Client: Two chains to discuss. The target is the cellulose biosynthesis protein BcsD from Silanimonas sp., possibly a single domain of it: MDAELEDCFRAQQLSAQWAFALPALAEAMAGSAAERELKALFRQAGRSMGEAAVDAMPEVDTISELEASLNAFWHVRRWGRVTLDERKGHMEIVHYAAPLAAAFGEASLVWTCGLLEGFYEAVLHALGAGDGLAVVAESSDAEGLVLRFRFGR
The binder is a 90-residue minibinder, and its starting sequence is: MLREEAREIAREMIRIARERGRLSPEERAYFREAAREIWRLLREEGEVESAEELYEEARRVLREAAEELGVDPEEVLDQLMLYFYLQGGD

Co-folded model of the target and the binder:
Amino acid sequence: MDAELEDCFRAQQLSAQWAFALPALAEAMAGSAAERELKALFRQAGRSMGEAAVDAMPEVDTISELEASLNAFWHVRRWGRVTLDERKGHMEIVHYAAPLAAAFGEASLVWTCGLLEGFYEAVLHALGAGDGLAVVAESSDAEGLVLRFRFGR
Amino acid sequence: MLREEAREIAREMIRIARERGRLSPEERAYFREAAREIWRLLREEGEVESAEELYEEARRVLREAAEELGVDPEEVLDQLMLYFYLQGGD
């Protein structure tokens, strides 16, 4: 996909008002605080988002039900979609088409991904996950359109 | 012996899940405690320190219990593995 088509796709994900302002905010934040502090801030914001999501979700008893409920939540908000996959020793969370790179820039993904770490941690903790379990970003594609996280120890 | 004890707990979880379209809060709490106990028993039996190995053994125990009860193992895993993932901390 050429750069002009990518720009068009990103404009569809984020309003012009925020596409103008949020990268500037991210740049200012990066100049003002250490990366670990910024990631911690984003994780805190993500936890608040996850708590709100849980309040809006029906009760879930299975992995399939959790995935479906999360996707209903994300679909309404145009935040992409998620898959929850079983792996050896952990659950893998893959988030597609999150607007993080469009909003804050690709270079900021190393700390803005904390928003989804916090979000998914809060959801899983509300379902009964122990405090020793965390959601940690493992990888992303260059455009931030596929973000992979592990949930576990 | 500990593994057989874990499988017995798994059978009870499966029996409860088969009778319900939706678990009650009390049944969900029981399932979390049951998964914790199965995890503990399998860790002690196998002297296994890898989380990967414990999750795989839990999956095998659930499959065996499902087969003993004549229930589709994949349906059981979909229904019950969530509780094992939620348990994984010390």
What does the site look like?

Consultant: It has three characters. The target's E59, D61 and E65 form an acidic patch, with V60, T62 and I63 among them. Its R87, K88, G89 and H90 make a loop with a basic side, next to E86 and M91. Its L124, L127, G128, A129, G130, L133 and F151 offer a mostly greasy surface, with the basic R153 also within reach. The starting binder sets R22 and R28 against the acids, E52 against K88, and Y85 and L86 against the greasier parts. Bear in mind that the structures and the verdicts on binding alike come out of computation; nobody has measured them.

Client: Begin with A51R. A51 sits on the binder's helix 3 and only grazes the target's G89. Where does the variant land relative to the reference?

Consultant: Above it, by prediction, so A51R becomes the reference. The new R51 lies against the target's R153, even though both are positively charged. A plausible reading is that the longer side chain covers surface alanine can't reach, and that this outweighs some repulsion.

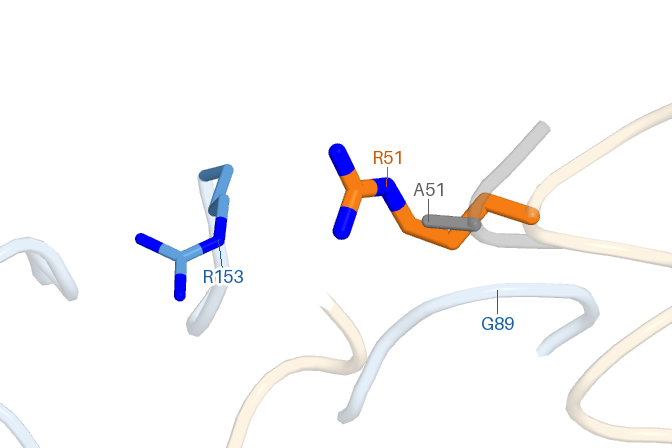
Close-up of A51R, with the old side chain in gray, the new one in orange and the target's G89 and R153 in blue. Only one of the repeated predictions is pictured each time, with dashes for its possible hydrogen bonds; the text follows the consensus of the predictions, so the two can differ.

Client: Next, a triple: E52W+D78L+Y83K. On the binder, E52 rests on the target's K88, D78 hydrogen-bonds with I63 and S64, and Y83 hydrogen-bonds to the backbone of D61. Is the combination tolerated without loss of affinity?

Consultant: No, the predicted loss is large, and the reference stays. The model can't place the three new side chains with any confidence, so there are no new contacts to read. The triple removes two negative charges and an aromatic ring, but this round can't say which mutation does the damage.

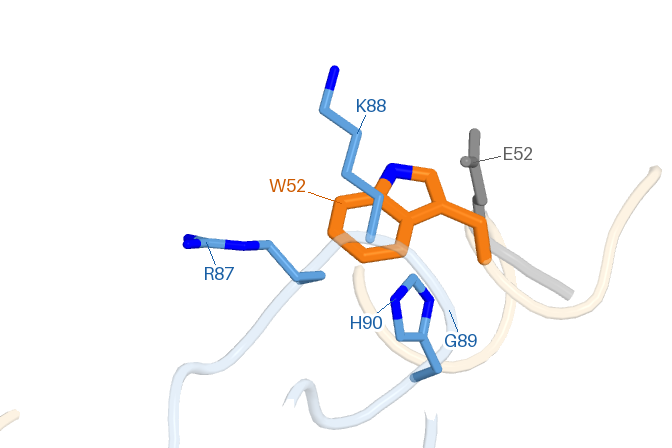
Close-up of E52W from the triple variant, laid onto the earlier design's pose, with the target's R87, K88, G89 and H90.

Client: Now Q79R. Q79 is on the binder's helix 4, against the target's T62. Does the mutation hurt binding?

Consultant: No, it is predicted to help, and by a wide margin. Q79R joins the reference. R79 itself makes only light contact with the target's D61 and T62, while the binder's R51 now rests on G89. A positive charge near the acidic D61 probably suits the site, though such slight contacts don't account for so large a gain.

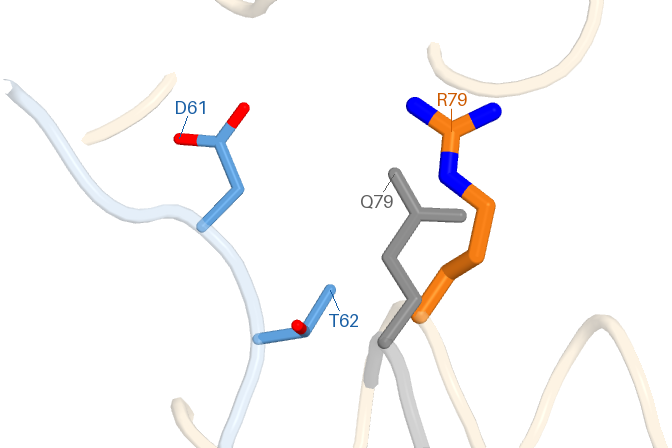
Close-up of Q79R beside the target's D61 and T62.

Client: E49R, then. E49 is in the loop before the binder's helix 3 and has no steady contact with the target. With this mutation, would the binder hold on more firmly?

Consultant: Far less firmly, according to the prediction, so the reference is unchanged. R49 touches nothing on the target either. The one recorded shift is that the binder's R51 no longer sits near the target's R150, a like charge whose absence shouldn't hurt. The contacts leave this result unexplained.

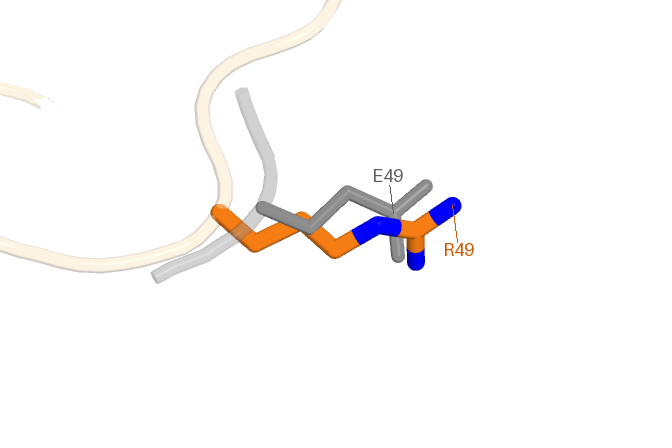
Close-up of E49R, the old binder laid onto the new pose, with no target residue close enough to be drawn.

Client: Take Y83Q on helix 4. In the current reference, the binder's Y83 hydrogen-bonds to the target's D61. Would swapping to this variant be an improvement?

Consultant: No, it is a predicted setback, and Y83 stays. Q83 finds no steady partner on the target, and the binder's R32 also loses its contact with G128. Glutamine is polar but has no aromatic ring, which may be what this spot misses.

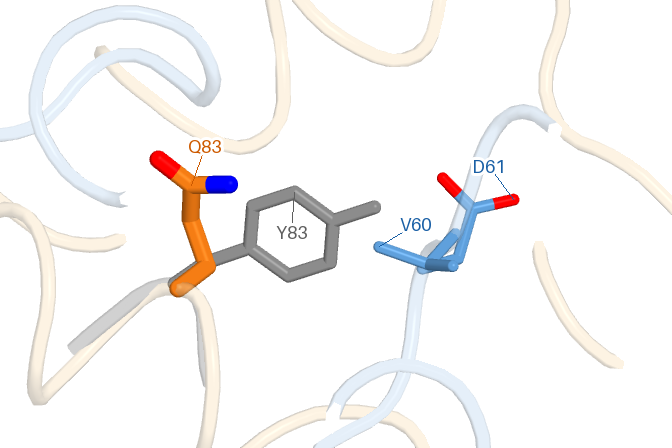
Close-up of Y83Q near the target's V60 and D61.

Client: Back to helix 3 for E52N, on its own this time. E52 lies against the target's K88. Where does the variant land?

Consultant: Below the reference, the prediction says, so E52 is kept. On paper N52 does well: it still covers K88 and adds a hydrogen bond to the backbone of the target's G89, while the binder's R32 gains one to the backbone of L127. What it lacks is the negative charge opposite K88, and that is the likeliest cost.

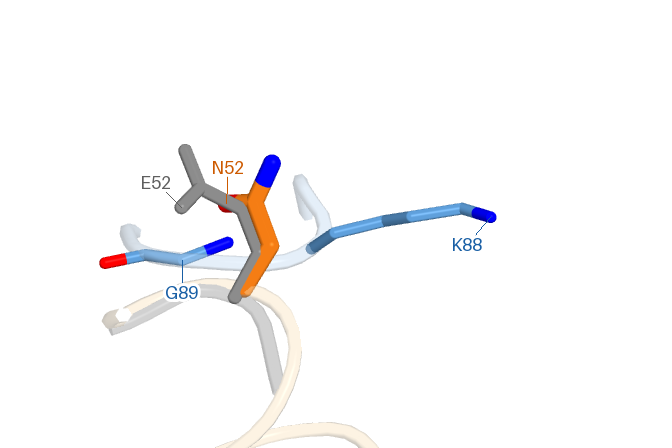
Close-up of E52N with the target's K88 and G89.

Client: L86I looks conservative. The binder's L86 nestles against the target's L127 and A129, and its backbone pairs with that of G130. Is the change tolerated without loss of affinity?

Consultant: No, some affinity is predicted to go, and L86 stays. I86 keeps all those contacts and adds G128, so the contact list doesn't explain the drop. The two side chains are equally greasy and equal in size but differ in shape, so the fit may be at fault.

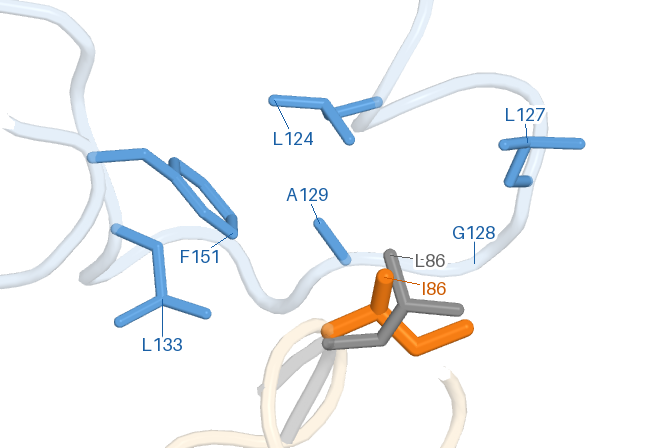
Close-up of L86I among the target's L124, L127, G128, A129, L133 and F151.

Client: Return to position 83 with Y83F, which gives up the hydroxyl that lets Y83 hydrogen-bond to the target's D61. Does that hurt binding?

Consultant: No, the model expects it to help, and Y83F enters the reference. F83 lies against D61 without the hydrogen bond. Together with the poorer showing of Y83Q, this suggests that the ring matters more here than the polar group.

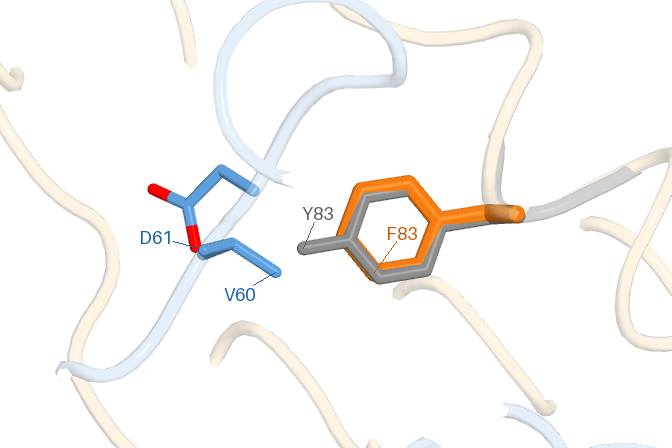
Close-up of Y83F against the target's V60 and D61.

Client: R22E reverses a charge. The binder's R22, in a loop, hydrogen-bonds to the backbone of the target's E59 and forms salt bridges with D61 and E65. Would the binder hold on more firmly with glutamate?

Consultant: Much less firmly, by prediction, and R22 stays. E22 keeps no steady contact with the target. Nearby, the binder's L23 loses its backbone hydrogen bond to D61, and farther off Y55 comes away from K88. Putting a negative charge among the target's acids most likely causes repulsion.

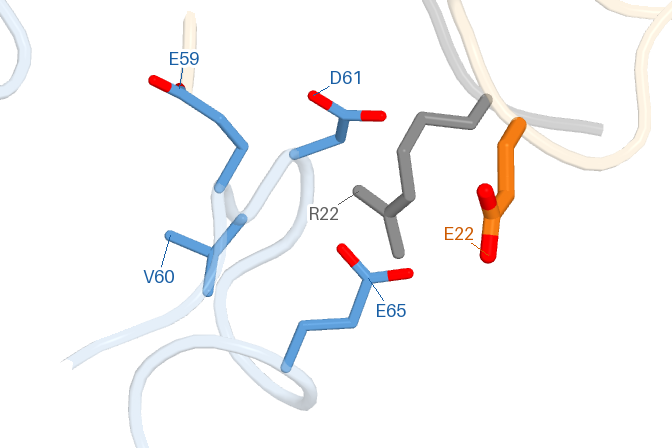
Close-up of R22E facing the target's E59, V60, D61 and E65.

Client: What about R79Y? The binder's R79 brushes the target's D61 and T62. Would adopting this variant improve the hit?

Consultant: No, it is a severe setback in the prediction, and R79 remains. Y79 can't be placed with confidence, so its contacts are unknown. The loss of a positive charge near D61 is a reasonable suspect, in keeping with the earlier gain from Q79R.

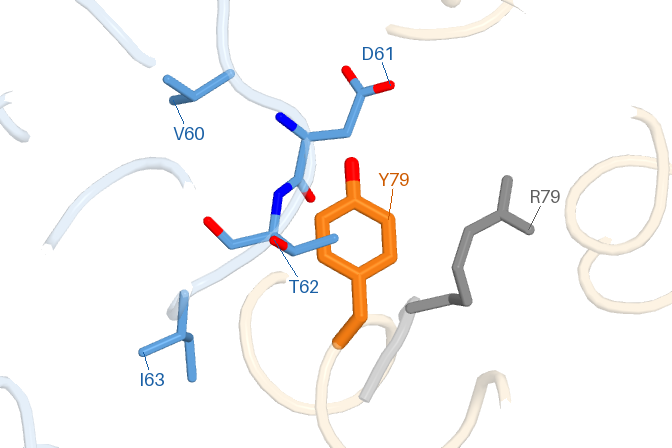
Close-up of R79Y, laid onto the earlier design's pose, with the target's V60, D61, T62 and I63.

Client: Then D90E, at the binder's C-terminal end. D90 forms a salt bridge with the target's R153. Where does this one land?

Consultant: On par with the reference, as far as the model can tell, so D90 is simply kept. E90 is now listed with a hydrogen bond from its own backbone to R153 in place of the salt bridge. Both residues carry a negative charge, which may be why little changes.

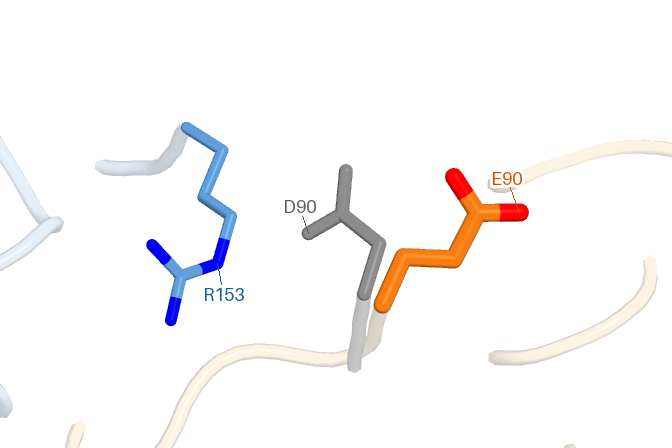
Close-up of D90E beside the target's R153.

Client: Another triple: R22K+Y55E+Y85Q. You've described R22's contacts. The binder's Y55 covers the target's K88 and G89, and its Y85 sits among I63, E86, H90 and M91, with hydrogen bonds to E86 and the backbone of R87. Is this tolerated?

Consultant: No, a large loss of affinity is predicted, and the reference stands. K22 retains the hydrogen bond and both salt bridges. E55 keeps only a hydrogen bond to the backbone of G89, and Q85 makes just faint contact with its old neighbours. The visible losses are at the two former tyrosines, but the round can't divide the blame.

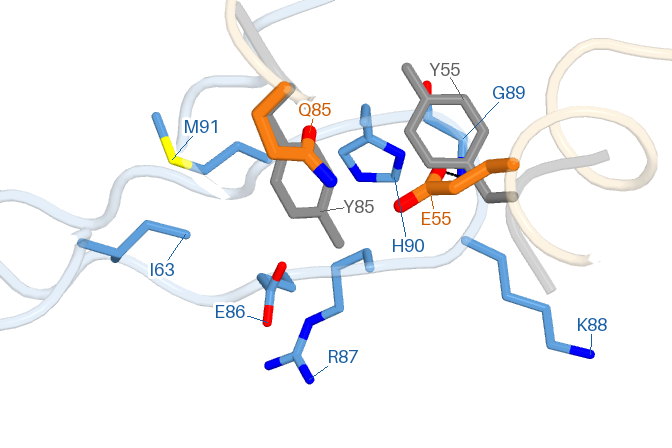
Close-up of Y85Q and Y55E with the target's I63, E86, R87, K88, G89, H90 and M91.

Client: And R28N+Y55W+D78G? The binder's R28 forms salt bridges with the target's E59 and D61, Y55 is as before, and D78 now only skims T62. Does this set hurt binding?

Consultant: Yes, badly, by prediction, and nothing is carried forward. None of the three new side chains has a trustworthy position. R28N does remove a positive charge facing two acids, which could well be costly, but the mutations arrive together and can't be judged singly.

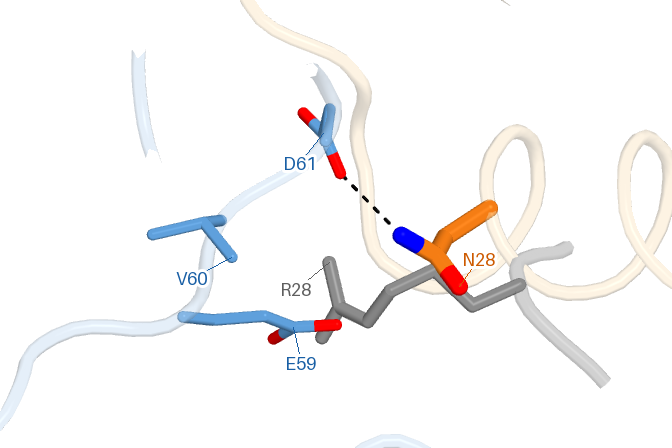
Close-up of R28N from the triple variant, near the target's E59, V60 and D61.

Client: M81L is a subtler one. M81, on helix 4, hardly meets the target's E86. Would the binder grip more firmly with leucine?

Consultant: Less firmly, the model predicts, so M81 stays. L81 makes equally faint contact with I63 and E86. Around it, the binder's Y55 loses K88 and Y85 loses its hydrogen bond to E86. Those losses fit the result, though why so mild a swap would cause them isn't clear.

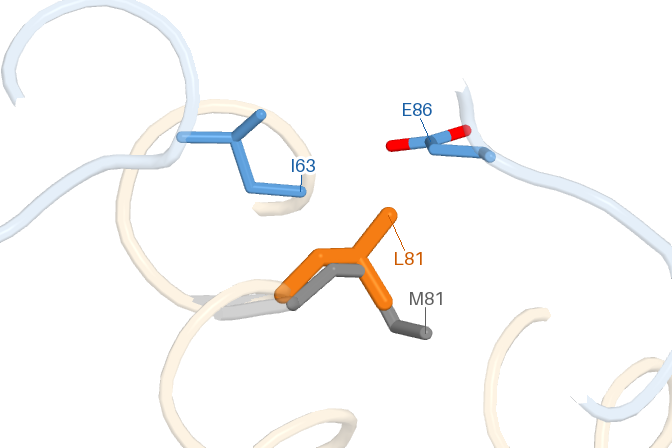
Close-up of M81L with the target's I63 and E86.

Client: Position 52 again, now E52R, with the target's K88 still the neighbour. Would this swap improve the hit?

Consultant: No, it is a predicted setback, and E52 holds its place. R52 still lies along K88, but the binder's Y55 no longer does. Two positive charges now face each other, which probably explains the loss and agrees with the result for E52N.

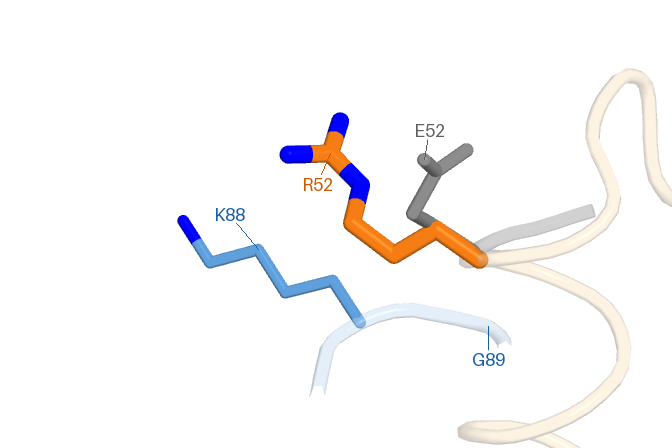
Close-up of E52R with the target's K88 and G89.

Client: R22Y replaces the same loop arginine with an aromatic residue. Where does it land against the reference?

Consultant: Below it, in the prediction, though the drop isn't as severe as the one for R22E. R22 is retained. Y22 makes only slight contact with the target's E59, D61 and E65. Tyrosine has no positive charge to offer those acids, which likely accounts for the loss.

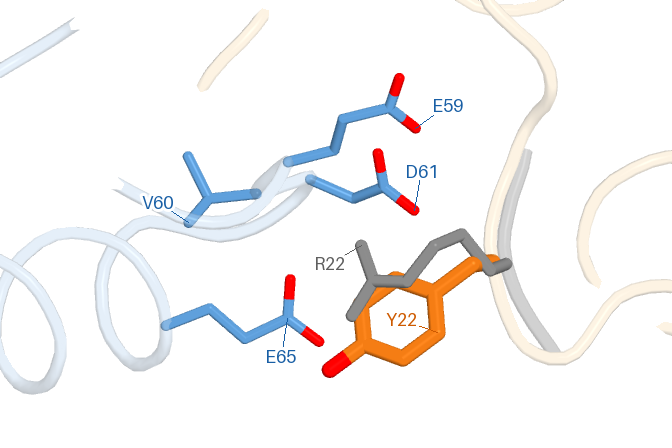
Close-up of R22Y near the target's E59, V60, D61 and E65.

Client: Consider W39F+E56D+V76A, on helices 2, 3 and 4 of the binder. None of the old residues has a steady contact with the target. Is the set tolerated?

Consultant: Yes, and predicted affinity even improves, so all three enter the reference. The new residues don't touch the target either. Elsewhere, the binder's R22 now also lies against D61 and R51 against R153, while L86 loses L124. Those shifts don't clearly explain the gain, and no single mutation can claim it.

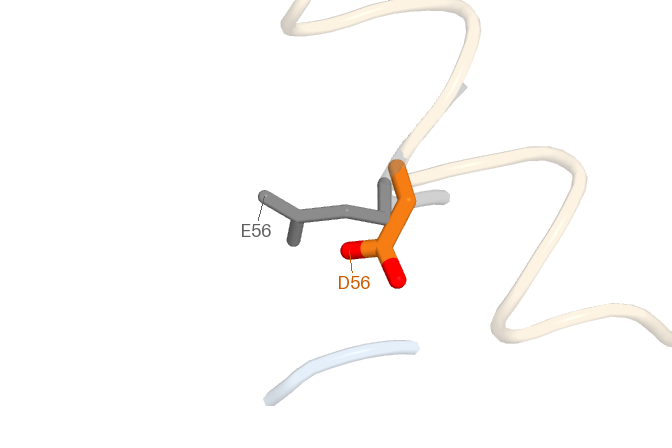
Close-up of E56D from the triple variant, with no target residue close enough to be drawn.

Client: So which design finishes on top?

Consultant: This last reference, which carries A51R, Q79R, Y83F, W39F, E56D and V76A. It is predicted to bind far better than the starting design, and its modelled interface is a confident one. Its sequence is: MLREEAREIAREMIRIARERGRLSPEERAYFREAAREIFRLLREEGEVESREELYDEARRVLREAAEELGVDPEEALDRLMLFFYLQGGD

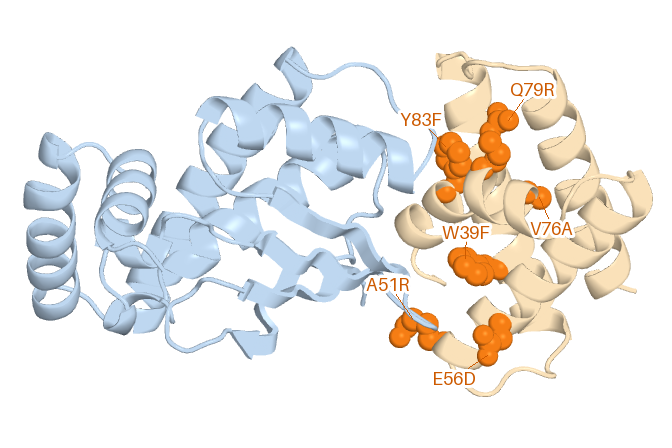
The whole final complex, target in pale blue and binder in pale orange, with the side chains that differ from the start shown as orange spheres.

Client: What does this target want from a binder?

Consultant: The predictions favor positive charge facing the target's E59, D61 and E65. Position 22 is the clearest case: arginine outranks both tyrosine and glutamate, while lysine keeps the contacts but is tried only in company. R28 faces the same acids, though its one replacement also comes in a group. At 79, arginine beats glutamine and tyrosine.

Opposite the target's K88, position 52 favors glutamate; asparagine and arginine both fall short. At 90, near R153, aspartate and glutamate do equally well. R51 is the caution against applying charge rules too strictly, since it is favored over alanine despite sitting near R153.

Position 83 favors a flat aromatic side chain, phenylalanine first, then tyrosine, with glutamine behind. Tyrosines at 55 and 85 hold broad contacts, and the variants that replace them do badly, but always alongside other mutations. Leucine is preferred at 86, even over isoleucine.

What to avoid, then, is negative charge facing the acidic patch, positive charge at 52, and the assumption that residues away from the interface are free to change. E49R is predicted to be very costly without touching the target, while W39F+E56D+V76A helps without touching it. The contacts explain neither, so such positions need testing rather than guessing.